# Mutating a helical minibinder against a MarR family regulator

A single tryptophan marks the binding site on this target, a MarR family winged helix-turn-helix transcriptional regulator from Alphaproteobacteria. The site is mostly helical, and the binder is an 82-residue minibinder. Every structure and outcome here is a computed prediction, with no measurement behind it.

Target sequence: MAPAGLSVSQFSILSLLQAYQSLKITSLAEMLSMERTTLVRALKPLQAAGWIVAGRADSGRAFDVTLSPSGDAKVAEAIPLWKSAQDAFEREVGQDRAVRIRDEILELNLGG

Starting binder: SRERRKRRALIIFNKAINKLEGAEESGMTIEEAVRRAERLVEELKNSNTEKVFKRVEKEAGKKGSKSLREVLRHLYFSILFQ

Predicted structure:
Amino acid sequence: MAPAGLSVSQFSILSLLQAYQSLKITSLAEMLSMERTTLVRALKPLQAAGWIVAGRADSGRAFDVTLSPSGDAKVAEAIPLWKSAQDAFEREVGQDRAVRIRDEILELNLGG
Amino acid sequence: SRERRKRRALIIFNKAINKLEGAEESGMTIEEAVRRAERLVEELKNSNTEKVFKRVEKEAGKKGSKSLREVLRHLYFSILFQ
């Protein structure tokens, strides 16, 4: 079940844009591990809903994607639902254990 | 830097989650899925992302892989909102 009527993919895209403010489409594709064409197709419903704004590329194919004000509002609506599910998950796993796993991941030296 | 490491972790976790797309329902407990996630993190400490992705691909063909995908997704969002 996706929060606030968003698919998991839609929530992932919008939450990345909320966290990073603005991302070039190539960066967004990289962070989502999606092929660029797949991402472009996924962005179309979000743009049609008015949740994202895509800037025009100057002379290349790269352009910035940002949240619109309504996109910000949609993510803010969805986040409490995500957090409730996250709290339930962490309670089942053990909150100290969940925090340790997260902290270990954040400390990894991921050279590639 | 911490931000660079965070960004790389998000990429790796999204790739693993994507490899588990279409995973079926399983009888794997949350505890077992968390233990498998911990093993994947241990492999990442050894800088062996290829071995991690091979293990995830093997899990995609098992009944337990939906639970693992959900655990990895929760960890991904936990990292993202730090």

That tryptophan is target Trp82, which meets Phe77 and Phe81 in the binder's helix 4. Binder helices 1 and 2 supply most of the remaining interface. Each round mutates the parent, meaning the best design so far.

## Round 1: Val41Gln

Val41Gln, in binder helix 2, scores far below the parent. The valine rests against target Ile105, whereas the glutamine variant cannot be placed reliably on the target. A polar amide probably suits this greasy spot poorly, since it would shed water without gaining a hydrogen-bond partner.

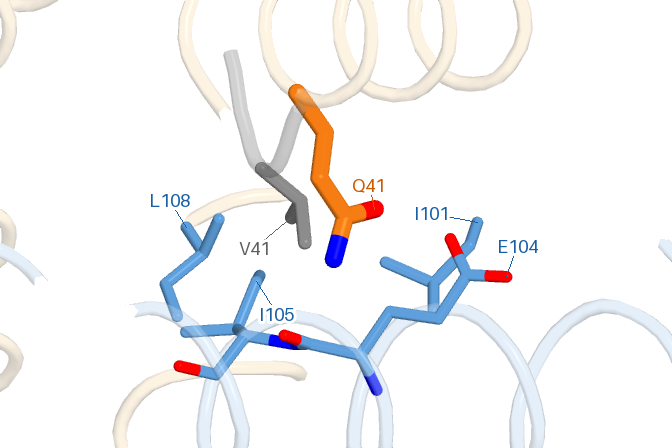
Val41Gln, with the old side chain gray, the new one orange, and target Ile101, Glu104, Ile105 and Leu108 blue. Here and below, any dashes link polar atoms that lie close in one sampled model; the text counts only contacts that most of the models share.

## Round 2: Val34Ala

With Val34Ala, also in helix 2, the design scores far below the parent. Val34 nestles among target Phe89, Val93 and Arg97, and with alanine the prediction settles on no dependable binding arrangement. Removing two methyl groups plausibly leaves a gap in this patch.

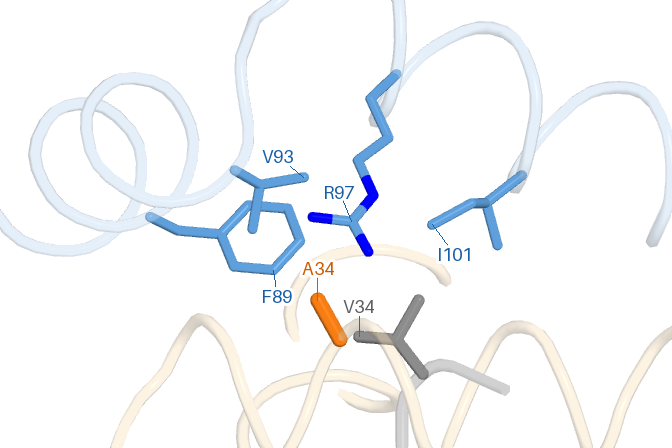
Val34Ala beside target Phe89, Val93, Arg97 and Ile101.

## Round 3: Ile30Lys and Glu38Ser

The helix 2 pair Ile30Lys and Glu38Ser scores far below the parent. Lys30 keeps the isoleucine's contact with target Glu92, adds a salt bridge to it and reaches Val93. Ser38, however, only grazes target Arg97 and Ile101, where glutamate makes a salt bridge and a packing contact, respectively. That loss may outweigh the new charge pair, though neither mutation is tested alone.

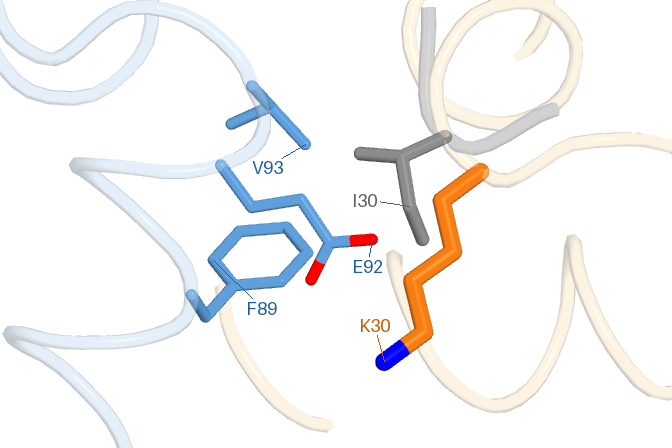
Ile30Lys with target Phe89, Glu92 and Val93.

## Round 4: Asn14Gln

Asn14Gln, in helix 1, scores above the parent and is carried forward. Asparagine hydrogen-bonds to the backbone of target Met31 and leans on Leu32. Glutamine, one methylene longer, keeps only the Leu32 contact. The contacts do not explain the gain, but they suggest this hydrogen bond is dispensable.

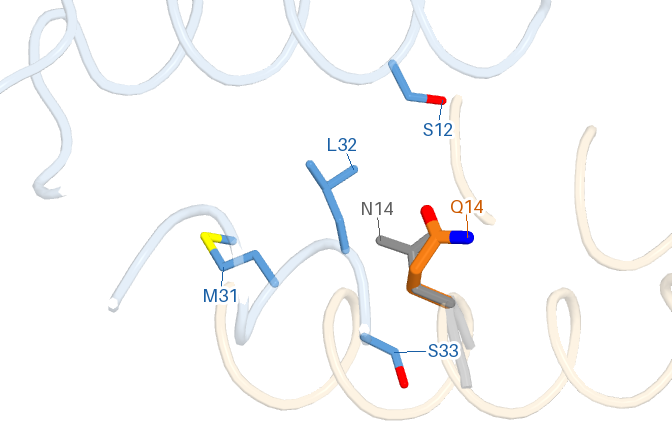
Asn14Gln near target Ser12, Met31, Leu32 and Ser33.

## Round 5: Ala9Phe

Introducing Ala9Phe in helix 1 gives a design that scores far below the new parent. Alanine just brushes target Ile105 and Leu110. The ring does engage Ile105, but binder Lys6 loses target Leu106 and binder Ile12 loses target Leu110. The added bulk seems to push its neighbors off their partners.

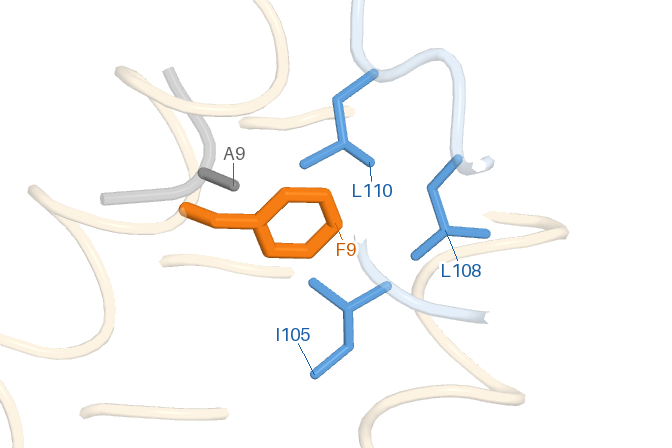
Ala9Phe with target Ile105, Leu108 and Leu110, the old binder laid onto the new pose.

## Round 6: Phe13Tyr

Phe13Tyr, which adds a hydroxyl in helix 1, scores below the parent. Both rings lie against target Ile105, but other contacts shift: binder Lys6 leaves target Leu106, and target Leu110 trades binder Leu44 for Thr49. One possible cause is the cost of fitting a polar group into hydrophobic surroundings.

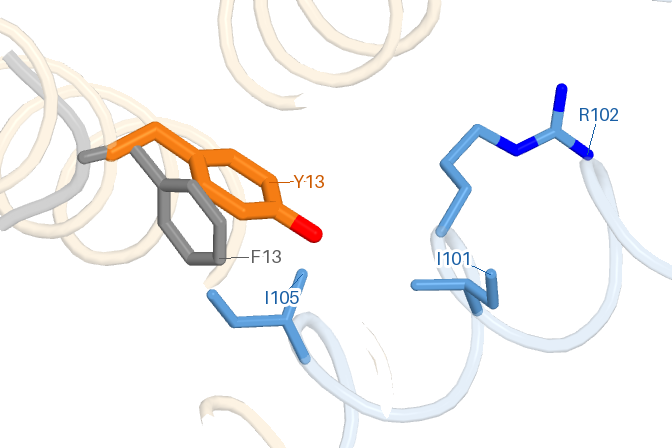
Phe13Tyr alongside target Ile101, Arg102 and Ile105.

## Round 7: Val41Ala and Lys45Glu

Together, Val41Ala and Lys45Glu in helix 2 score far below the parent. Val41 contacts target Ile105, while Lys45 forms a salt bridge with target Glu104 and lies along Leu108. Neither replacement holds a consistent contact. Alanine is probably too short and glutamate could be repelled by Glu104, but their shares of the drop cannot be separated.

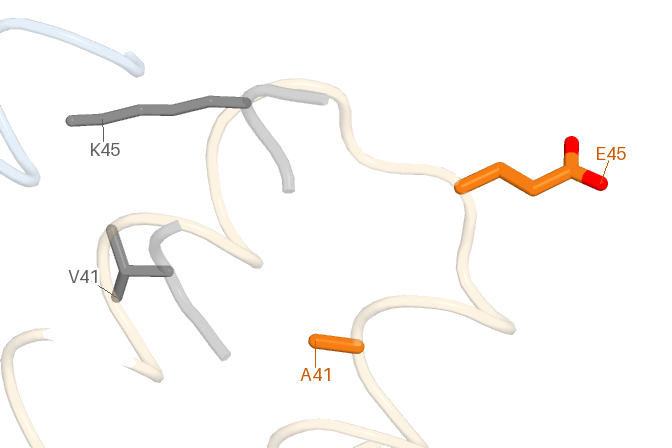
Val41Ala and Lys45Glu, the old binder laid onto the new pose, with no target residue near enough to draw.

## Round 8: Lys6Tyr

The helix 1 mutation Lys6Tyr scores far below the parent. Lysine lies against target Leu106, while the tyrosine variant yields no trustworthy complex to inspect. A rigid ring may not fit where a slender, flexible chain does.

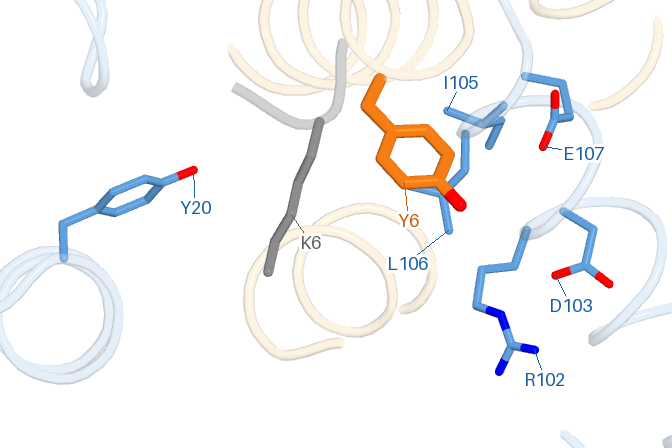
Lys6Tyr laid onto the parent's pose, near target Tyr20, Arg102, Ile105 and Leu106.

## Round 9: Leu75Phe

Leu75Phe, in helix 4, scores above the parent and is kept. Leucine touches target Ile101 and Ile105, and phenylalanine retains both while extending to Phe89, Ala98 and Arg102. The larger ring appears to fill space that leucine leaves open.

Nearby, binder His74 gains contact with target Glu90, binder Ser78 hydrogen-bonds to target Gln86, and binder Ile79 reaches target Leu106. Helix 4 may be seating more snugly, although binder Arg5 gives up its hydrogen bond to the Leu106 backbone.

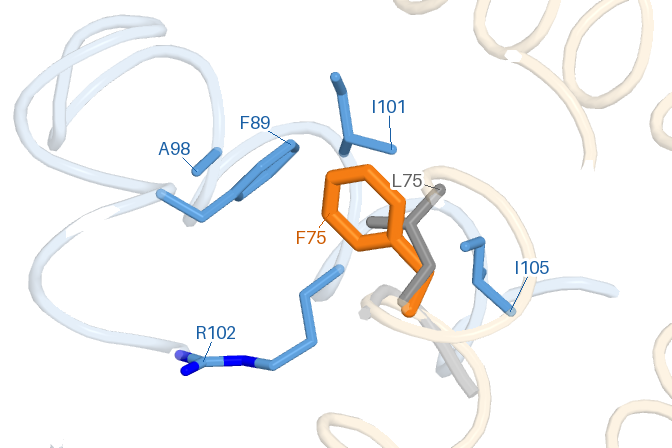
Leu75Phe among target Phe89, Ala98, Ile101, Arg102 and Ile105.

## Round 10: Tyr76Val

One position along, Tyr76Val scores far below the updated parent. Tyrosine only skims target Leu16 and Met31, and valine has no lasting contact. Elsewhere, helix 1 gains contacts, but binder Leu44, Ser78 and Gln82 lose their links to target Leu110, Gln86 and Leu106, respectively. The tyrosine may brace the binder's own structure, and β-branched valine is also a relatively poor helix former.

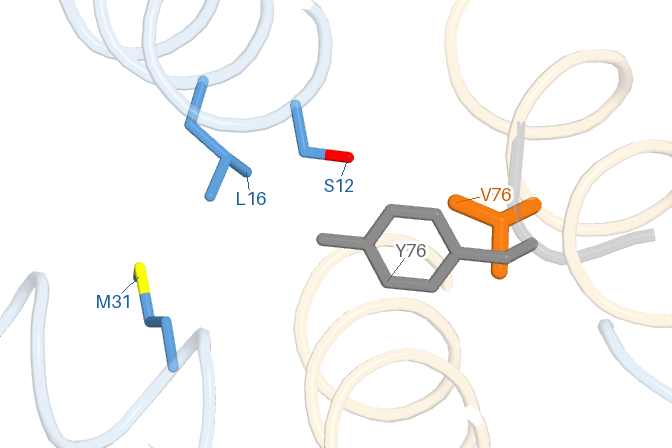
Tyr76Val near target Ser12, Leu16 and Met31.

## Round 11: Arg8Met and Val41Ile

Combining Arg8Met in helix 1 with Val41Ile in helix 2 scores about level with the parent, so neither is kept. Met8 has a lighter touch on target Leu110 than arginine does, while Ile41 preserves the contact with target Ile105. Some helix 4 contacts also drop out. Unlike glutamine or alanine, isoleucine retains valine's branched hydrocarbon character, which may be why it appears tolerated.

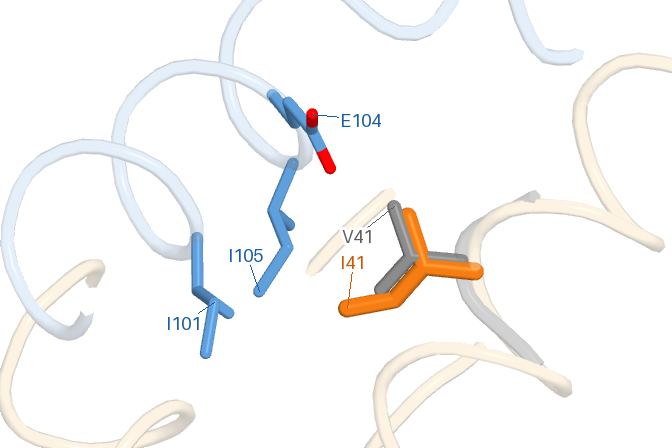
Val41Ile with target Ile101, Glu104 and Ile105.

## Round 12: Arg7Tyr

Arg7Tyr, in helix 1, scores about the same as the parent, which stays in place. Tyrosine keeps arginine's contact with target Met31, adds one with Tyr20 and hydrogen-bonds to Glu30. The extra contacts bring no evident benefit, so a busier interface need not score higher.

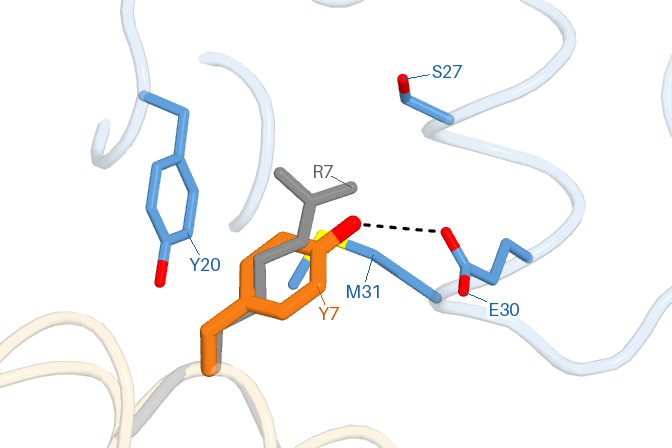
Arg7Tyr beside target Tyr20, Ser27, Glu30 and Met31.

## Round 13: Asn18Asp and Glu38Asp

The design carrying Asn18Asp in helix 1 and Glu38Asp in helix 2 scores far below the parent. Asn18 hydrogen-bonds to the backbone of target Leu32 and Ser33. Aspartate, which lacks the amide donor, loses those bonds.

Asp38 still touches target Ile101, but it forfeits glutamate's salt bridges to Arg97 and Arg100 and sits near the like-charged Glu104. Keeping the charge seems insufficient without the reach, though either mutation could account for the drop.

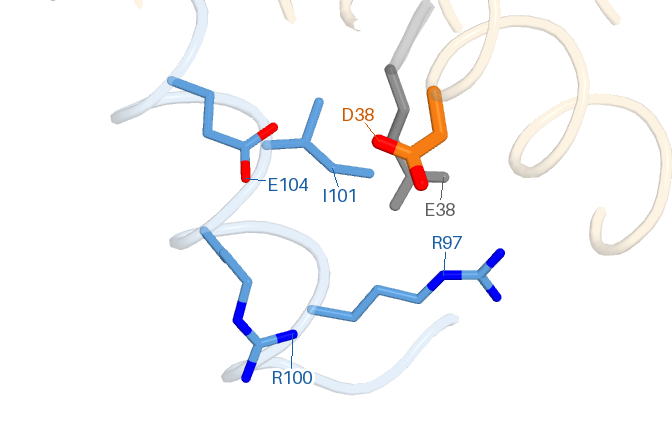
Glu38Asp with target Arg97, Arg100, Ile101 and Glu104.

## Round 14: Ala9Tyr and Ile79Val

Ala9Tyr in helix 1, paired with Ile79Val in helix 4, scores below the parent. Binder Val79 keeps the isoleucine's partners, target Ile105 and Leu106. Tyr9 reaches target Leu108, unlike alanine, but binder Ile12 again loses target Leu110. The echo of round 5 points toward crowding at position 9, without proving it.

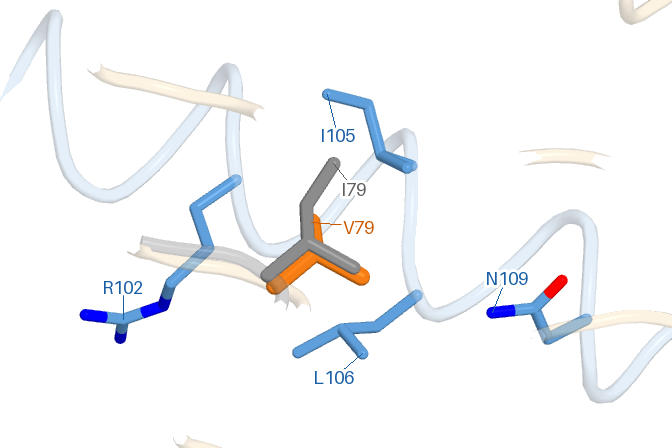
Ile79Val near target Arg102, Ile105, Leu106 and Asn109.

## Round 15: Arg36Glu and Ser47Gly

Arg36Glu in helix 2 and Ser47Gly in the following loop together score above the parent, and both are carried forward. Neither residue at position 36 engages the target consistently, and glycine loses serine's faint contact with target Asn109. The interface offers no explanation. A changed charge balance or a more accommodating loop could be responsible.

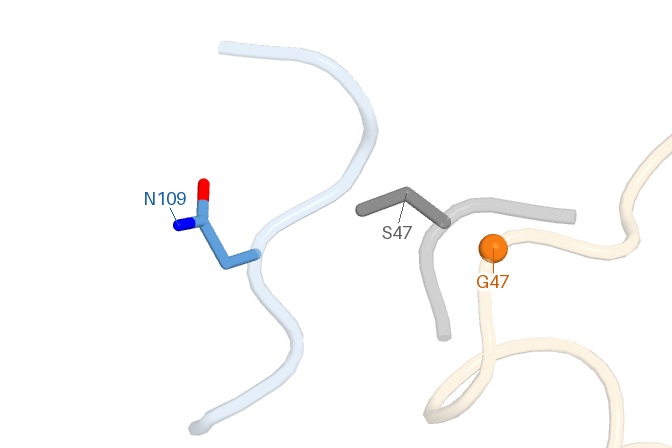
Ser47Gly beside target Asn109.

## Round 16: Ile11Tyr

Ile11Tyr, in helix 1, scores roughly even with the parent and is not adopted. Isoleucine sits against target Glu30 and Met31, whereas tyrosine only grazes those residues and Ser33. Binder Leu10 also loses Met31, so this part of the interface appears to tolerate some loosening.

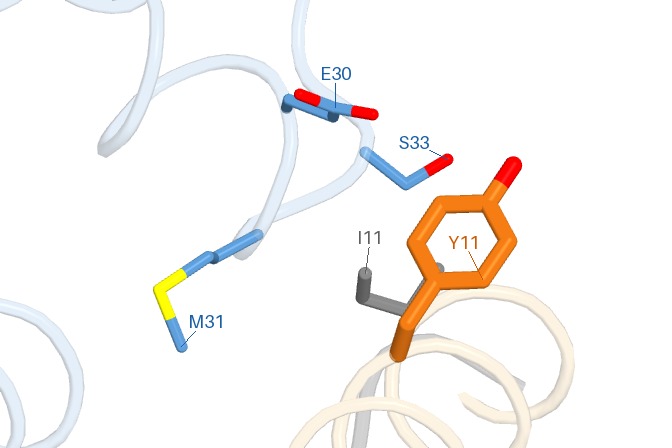
Ile11Tyr with target Glu30, Met31 and Ser33.

## The resulting design

The best design is the one from round 15. It carries Asn14Gln, Arg36Glu, Ser47Gly and Leu75Phe, scores far above the start, and has a confidently predicted interface.

Final binder: SRERRKRRALIIFQKAINKLEGAEESGMTIEEAVREAERLVEELKNGNTEKVFKRVEKEAGKKGSKSLREVLRHFYFSILFQ

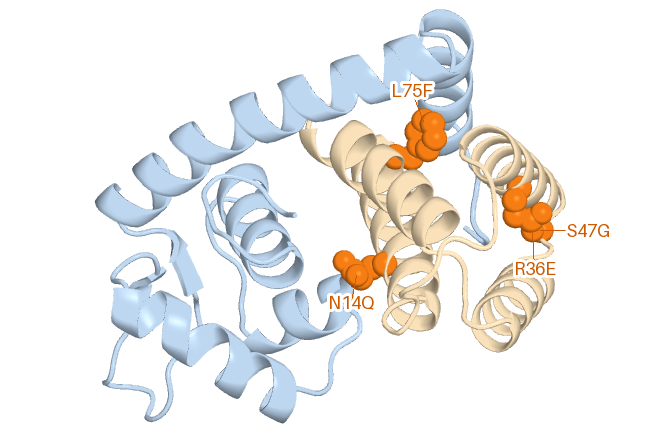
The whole final complex, with the target pale blue, the binder pale orange, and side chains that differ from the start as orange spheres.

## What this target wants from a binder

The predictions favor well-fitted hydrophobic side chains along target Phe89, Val93, Ile101 and Ile105. On the binder, that means phenylalanine at 13 and 75, valine at 34, and valine or perhaps isoleucine at 41. Binder Phe77 and Phe81 cover target Phe11 and Trp82, although no round tests them.

Around that core, the favored designs keep binder Glu38 paired with target Arg97 and Arg100, binder Lys45 paired with target Glu104, and binder Asn18 bonded to the target backbone. The evidence for each comes from double mutations. The predictions also prefer glutamine at binder position 14, and Glu36 with Gly47, for reasons the contacts leave open.

Binder positions 7 and 11 accept tyrosine without a predicted gain. The predictions disfavor aromatic rings at 6 and 9, added polarity at 13 and 41, shorter side chains at 34 and probably 38 and 41, and valine in place of Tyr76, however little that tyrosine touches the target.